The binder covers a helical face of an RNA polymerase sigma factor from Bacillota, a surface where aromatic and aliphatic side chains lie among charged and polar ones.

Target sequence: MEYTDSEIIDRCLKGNGEYYEILVKRYKKRIYNIAYRFTNNNEDALDITQEVFIKAYNSLDKYDPKFKFVSWILKITTNYCLDNKKKKRLDTMDINLDIENSDTAASAENVFLHKENKREITEAINRLPDKYRILIIMYHNQNLSYKEMSEVLNISMTKVKNRLYRARNILKENLESVKKEESKWIAKKLQC

Starting binder, a 63-residue miniprotein: MFSEELKKELRSLIGPGVSFYPYLRVLPLLPSPEAIAYAKKIFRKAFERWIFDDDDDDEEEEE

Predicted structure:
Amino acid sequence: MEYTDSEIIDRCLKGNGEYYEILVKRYKKRIYNIAYRFTNNNEDALDITQEVFIKAYNSLDKYDPKFKFVSWILKITTNYCLDNKKKKRLDTMDINLDIENSDTAASAENVFLHKENKREITEAINRLPDKYRILIIMYHNQNLSYKEMSEVLNISMTKVKNRLYRARNILKENLESVKKEESKWIAKKLQC
Amino acid sequence: MFSEELKKELRSLIGPGVSFYPYLRVLPLLPSPEAIAYAKKIFRKAFERWIFDDDDDDEEEEE
């Protein structure tokens, strides 16, 4: 049977902390994905994901049930992403991305062109300042509404809209720059 | 002192089939920052495997 997040949290607060495993199962992949898309580093993403679940468990009594649990745990996640020493690890991630992005072409011939587009988009996102990159992930990857983003980030909806507009403009500029830098080599592949 | 017996107990907690809650119960009871750091280090490896375990996702939707 499927428990709501609020029911699980209530059971945890009443001494039945083993129910917390259900929340971990529900959100582990989502939180890892956000952390990975932000840091582009597997070890950093694992560390962030682990720390998020530890923090959330130890702070369950501070959760306000008037808001969705997913918004609350994503707030914790974004705080860890933004507070992490990401500049050093982004340099390391460039090395890791080269290794991890070397997919075998034999496994997905018609997806090969999609991988090249994803590489350009990923690189353009990686060039965003941290505060804009997290907004792109929240809105486009996680499909959060402006209201949910306002709750997660604790800023006004007007500020969310303005920052997201700015983030999209920078992303467009970065994408154009990435394509220009790789124009001859990538254009031959993209024509297919 | 961070004993070999404690290290062995922590490793048994982190073994195959690790769930997150027993780890959370033990973590605040550890006697030193070194023990806490060790537990977090070895748990990260098990946590990586646990994140990508596909069995949990399929069973709930199929039943």

All structures and binding outcomes here come from a prediction model, and none is measured. Each candidate carries replacements in the binder and is compared with the current lead, initially the starting design.

## Position 27

Leu27, in the binder's second helix, packs against target Ile54. Does changing leucine 27 to histidine make the predicted association less stable?

Yes, it does. The model cannot place this candidate confidently, perhaps because a polar ring is a poor partner for isoleucine. Leu27 stays.

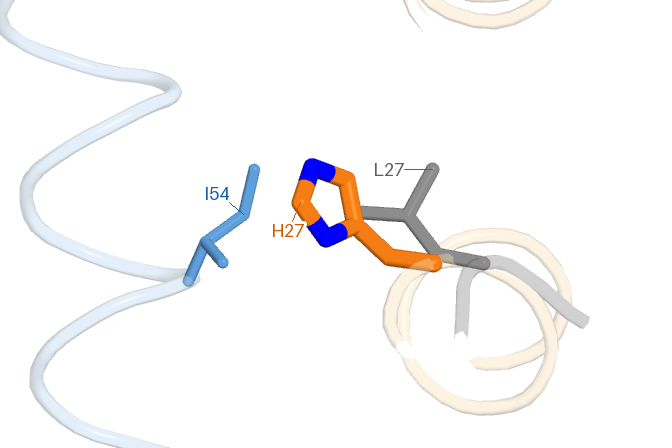
Leucine 27 to histidine beside target Ile54, with the old side chain gray, the new one orange and target residues blue. Throughout, dashed lines are the polar contacts of just the one model drawn; the description keeps to bonds found in a majority of the models.

## Positions 43 and 54

Phe43, in the binder's third helix, rests on target Gln50, while Asp54, in the following loop, forms a salt bridge with target Lys29. Is changing phenylalanine 43 to glutamine and aspartate 54 to lysine harmful or helpful?

Harmful, the prediction suggests. No reliable binding arrangement emerges, and both replacements are dropped. The new lysine could repel target Lys29, but the two effects cannot be separated.

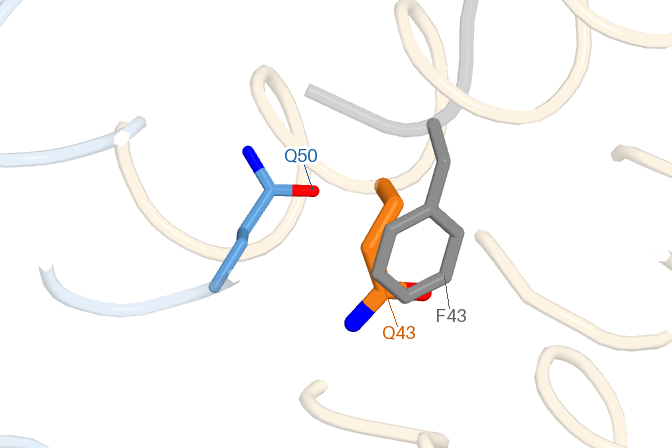
Phenylalanine 43 to glutamine beside target Gln50.

## Position 21

Tyr21, in the second helix, touches target Gly17, Glu18, Glu21 and Tyr57, and its backbone hydrogen-bonds to Glu21. How does tyrosine 21 to lysine compare with the current lead in predicted affinity?

It falls short, and its placement is uncertain. Despite the nearby glutamates, a positive charge apparently cannot substitute for the broad ring. Tyr21 stays.

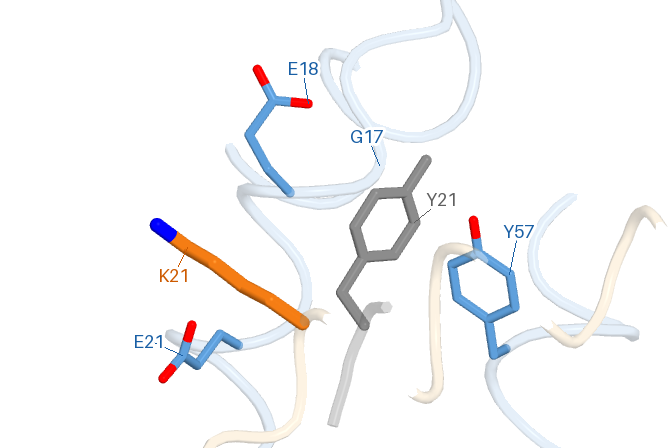
Tyrosine 21 to lysine among target Gly17, Glu18, Glu21 and Tyr57.

## Position 52

Phe52, just past the third helix, leans on target Tyr32. Does phenylalanine 52 to glycine destabilize the modelled complex?

No, stability is about the same. Glycine makes no lasting contact, and binder Ser19 also loses touch with target Glu21, so these contacts probably contribute little. The current lead stands.

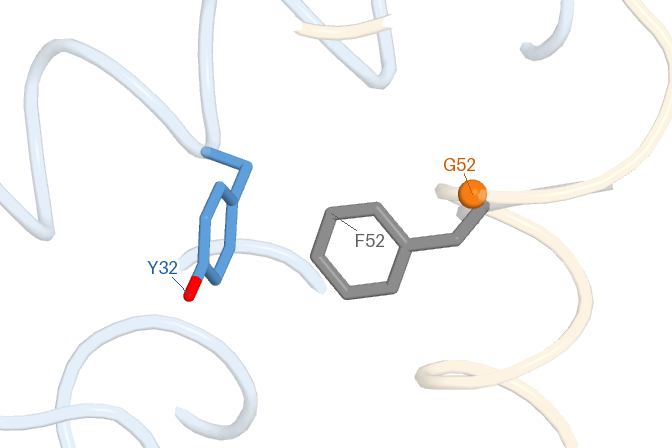
Phenylalanine 52 to glycine near target Tyr32.

## Position 20

Phe20, in the second helix, packs against target Tyr20, Val24, Phe53 and Ile54, with a backbone hydrogen bond to Glu21. Is phenylalanine 20 to methionine harmful or helpful?

Neither, by the prediction. Methionine keeps the hydrogen bond and the contacts with Val24 and Phe53. Elsewhere, binder Tyr23 reaches target Ile54 and binder Lys40 gains a backbone hydrogen bond with target Gln50, possibly offsetting the lost packing. Phe20 is retained.

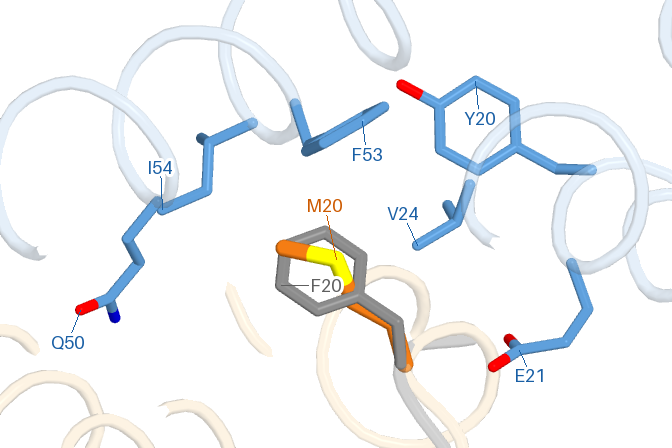
Phenylalanine 20 to methionine among target Tyr20, Glu21, Val24, Phe53 and Ile54.

## Position 24

Leu24, also in the second helix, nestles against target Tyr20, Ile54 and Tyr57. How does leucine 24 to glutamate compare with the current lead in expected affinity?

It falls far short, with no dependable placement. Burying a negative charge among these largely nonpolar side chains is probably costly. Leu24 stays.

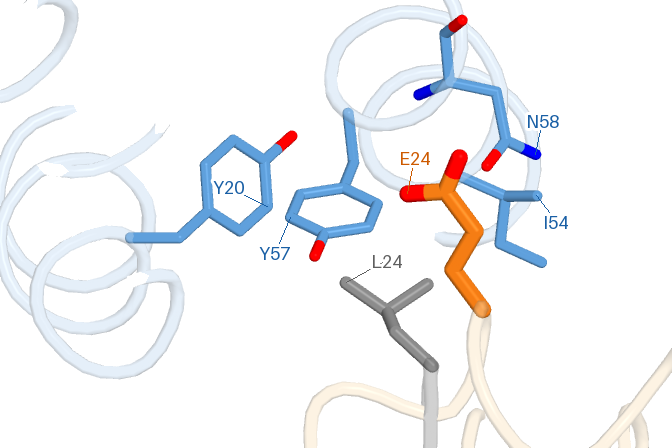
Leucine 24 to glutamate, overlaid on the earlier design's pose, near target Tyr20, Ile54 and Tyr57.

## Position 40

Lys40, in the third helix, forms a salt bridge with target Glu51. Does lysine 40 to isoleucine make the computed association less stable?

Yes, stability drops, and the binder's position becomes uncertain. Isoleucine cannot pair with the glutamate's charge, a likely reason for the loss. Lys40 stays.

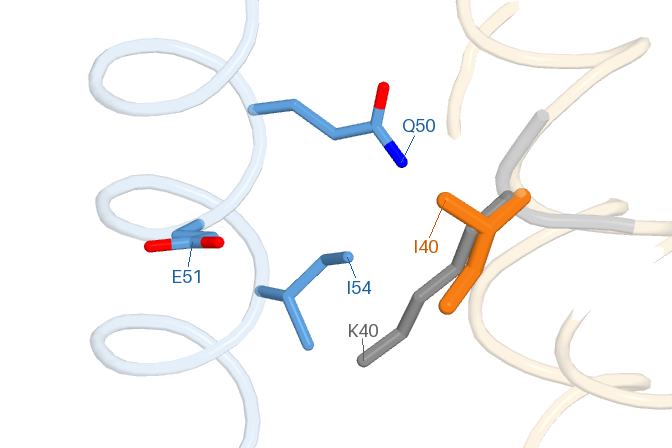
Lysine 40 to isoleucine near target Gln50, Glu51 and Ile54.

## Positions 43 and 48

In the third helix, Phe43 touches target Gln50, while Glu48 hydrogen-bonds to target Asn42 and packs against Leu46. Is changing phenylalanine 43 to asparagine and glutamate 48 to valine harmful or helpful?

Harmful, according to the model, which finds no convincing fit. Valine cannot make the side-chain hydrogen bond and suits helices poorly, but this candidate alone cannot assign blame. Neither replacement is kept.

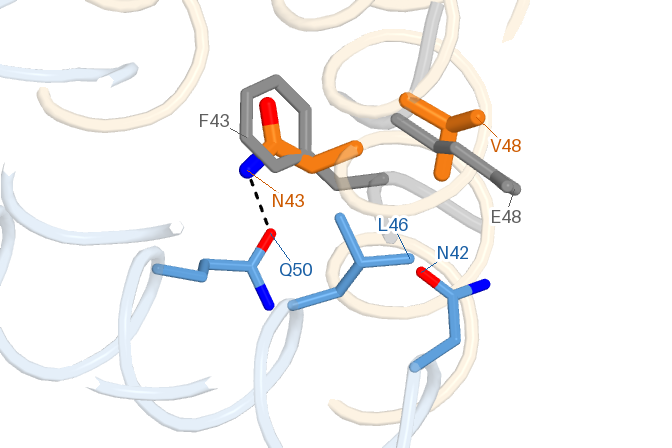
Glutamate 48 to valine and phenylalanine 43 to asparagine near target Asn42, Leu46 and Gln50.

## Position 47

Phe47, in the third helix, lies against target Thr49 and Phe53. How does phenylalanine 47 to methionine compare with the current lead in predicted affinity?

It outperforms it and becomes the current lead. Methionine contacts target Leu46, Thr49 and Gln50. Binder Lys40 gains a backbone hydrogen bond with Gln50 and packing with Glu51, and binder Arg44 now packs against target Glu43. A slimmer, flexible side chain may let the helix settle more snugly.

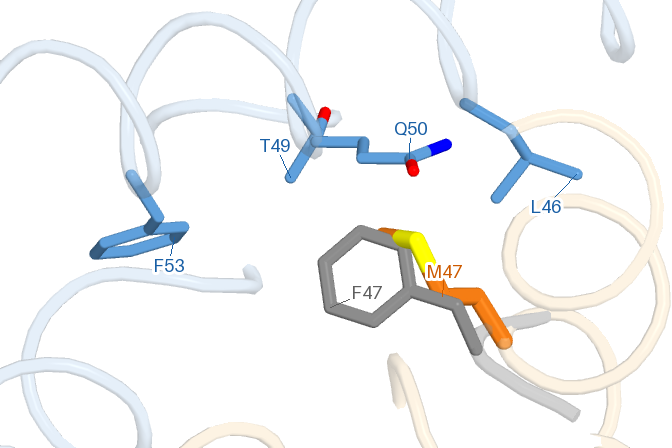
Phenylalanine 47 to methionine among target Leu46, Thr49, Gln50 and Phe53.

## Positions 21 and 51

Binder Tyr21 covers target Gly17, Glu18 and Tyr57 and keeps its backbone bond to Glu21. Ile51, in the third helix, touches target Lys28 and Tyr32. Does changing tyrosine 21 to glutamine and isoleucine 51 to valine destabilize the modelled complex?

Yes, greatly, and no trustworthy arrangement remains. Losing the ring is a plausible cause, given the lysine result, but the shorter valine may contribute. Both are discarded.

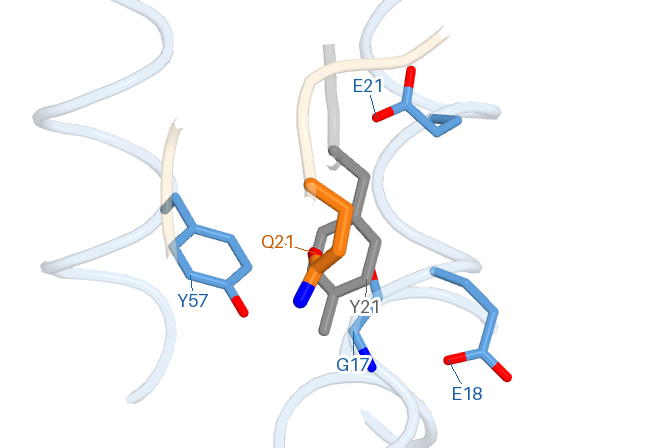
Tyrosine 21 to glutamine among target Gly17, Glu18, Glu21 and Tyr57.

## Position 43

Binder Phe43 still rests on target Gln50. Is phenylalanine 43 to asparagine, made alone, harmful or helpful?

Helpful, the model indicates, and this becomes the current lead. Asparagine hydrogen-bonds to Gln50, though binder Lys40 loses its packing with target Glu51. One amide seems to suit another here. The earlier setbacks with amides at this position may reflect their accompanying replacements, or the presence then of binder Phe47.

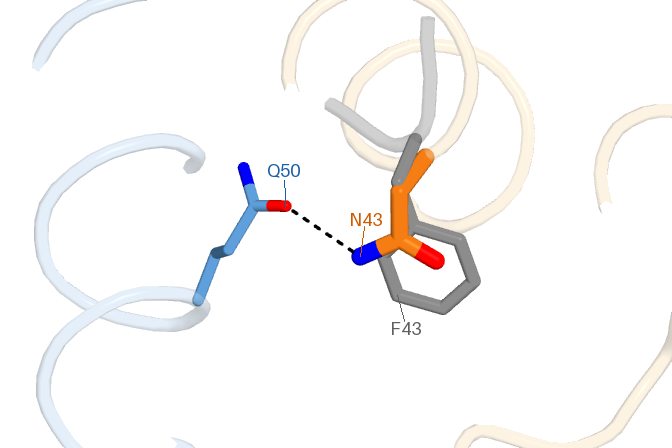
Phenylalanine 43 to asparagine beside target Gln50.

## Position 50

Trp50, in the third helix, packs against target Val24 and Lys28, with a backbone hydrogen bond to the latter. How does tryptophan 50 to glutamine compare with the current lead in computed affinity?

It falls far short. Glutamine holds no consistent contact and the binder shifts, suggesting that the large ring anchors this end of the helix. Trp50 stays.

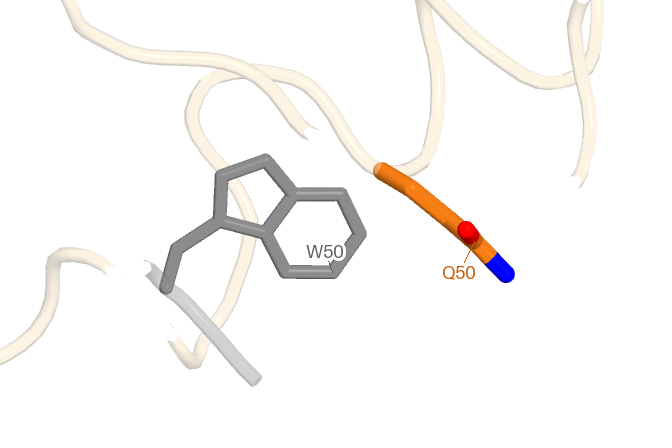
Tryptophan 50 to glutamine, with the old binder overlaid on the new pose and no target residue close enough to draw.

## Position 2

Phe2, in the binder's opening loop, has no persistent target contact. Does phenylalanine 2 to valine make the predicted association less stable?

No, stability is about the same. Valine also stays clear of the target, which probably explains the indifference. The current lead is unchanged.

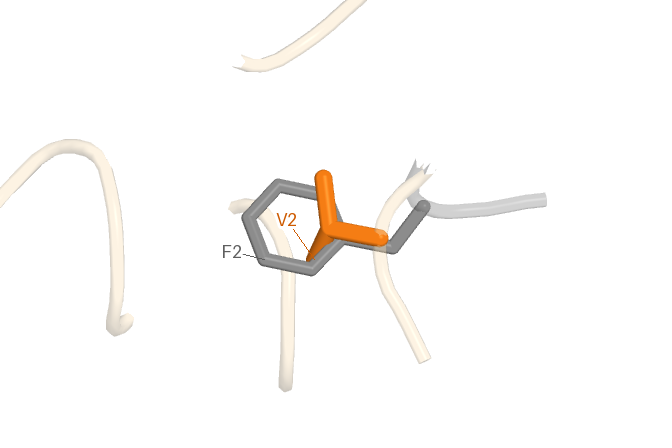
Phenylalanine 2 to valine, with the old binder overlaid on the new pose and no target residue within drawing range.

## Position 20 again

Binder Phe20 now touches target Val24, Gln50, Phe53 and Ile54, and its backbone bonds to Glu21. Is phenylalanine 20 to leucine harmful or helpful?

Very harmful, by the prediction. Leucine retains only Val24 and Phe53 and loses the hydrogen bond. Methionine, tolerated in the starting design, kept that bond, so reach and shape may matter beyond simple hydrophobicity. Phe20 stays.

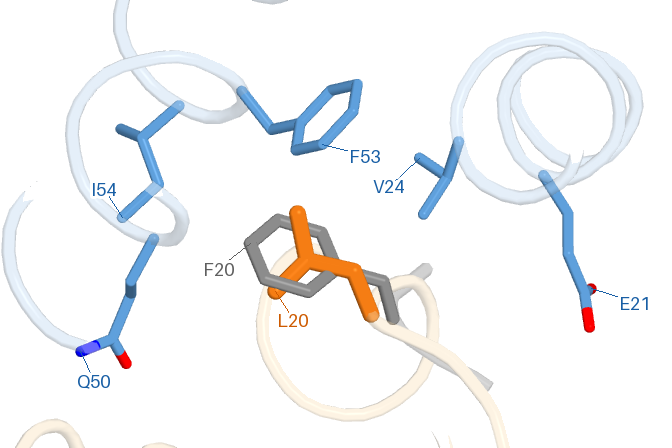
Phenylalanine 20 to leucine among target Glu21, Val24, Gln50, Phe53 and Ile54.

## Positions 23 and 48

Tyr23, in the second helix, hydrogen-bonds to target Gln50 and touches Ile54. Binder Glu48 bonds to target Asn42 and touches Leu46. How does changing tyrosine 23 to phenylalanine and glutamate 48 to arginine compare with the current lead in expected affinity?

The pair outperforms it and is carried forward. Phenylalanine packs against Gln50 and Ile54, while arginine keeps the Leu46 contact and forms a salt bridge with target Glu43. Nonpolar packing and charge pairing could each help, but neither replacement is tested alone.

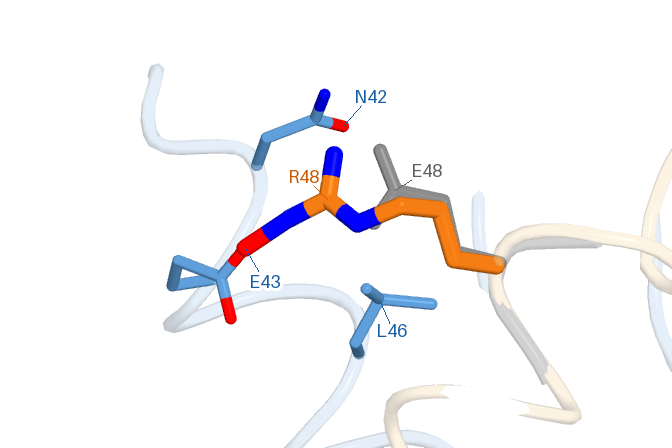
Glutamate 48 to arginine near target Asn42, Glu43 and Leu46.

## Position 60

Glu60, in the binder's acidic tail, makes no regular contact with the target. Does glutamate 60 to alanine destabilize the modelled complex?

No, stability barely changes. Alanine makes no lasting contact either, so this position seems to lie outside the interface. Glu60 is retained.

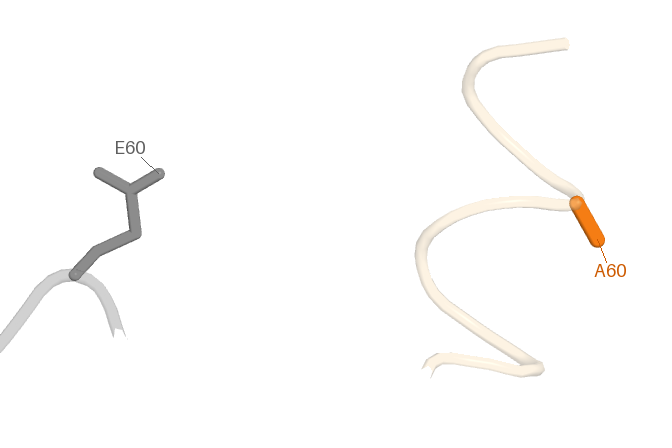
Glutamate 60 to alanine, with the old binder overlaid on the new pose and no target residue near enough to show.

## What the target wants

The best design carries Phe23, Asn43, Met47 and Arg48. It is predicted to bind far better than the start, with a confidently modelled interface.

Final binder: MFSEELKKELRSLIGPGVSFYPFLRVLPLLPSPEAIAYAKKINRKAMRRWIFDDDDDDEEEEE

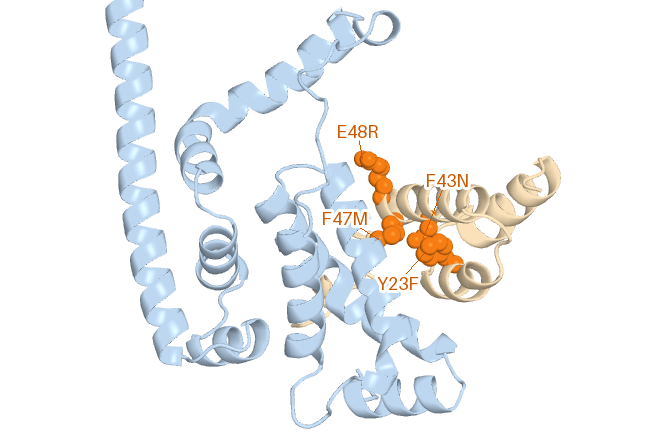
The final complex, with the target pale blue, the binder pale orange and side chains that differ from the start as orange spheres.

The predictions favor a largely nonpolar second helix, with binder Phe20, Phe23, Leu24 and Leu27 gathered around target Ile54, and Tyr21 against target Tyr57. In the third helix they favor a large ring at position 50 against target Val24 and Lys28, flexible methionine at 47, and asparagine at 43 to hydrogen-bond with target Gln50. Binder Lys40, Arg44 and Arg48 pair with target Glu51, Asp47 and Glu43 respectively, although only the lysine's role is probed alone. Binder positions 2, 52 and 60 appear tolerant.

The predictions argue against the polar or charged replacements tried at binder positions 21, 24, 27 and 50, against leucine at 20, and against giving up the positive charge at 40.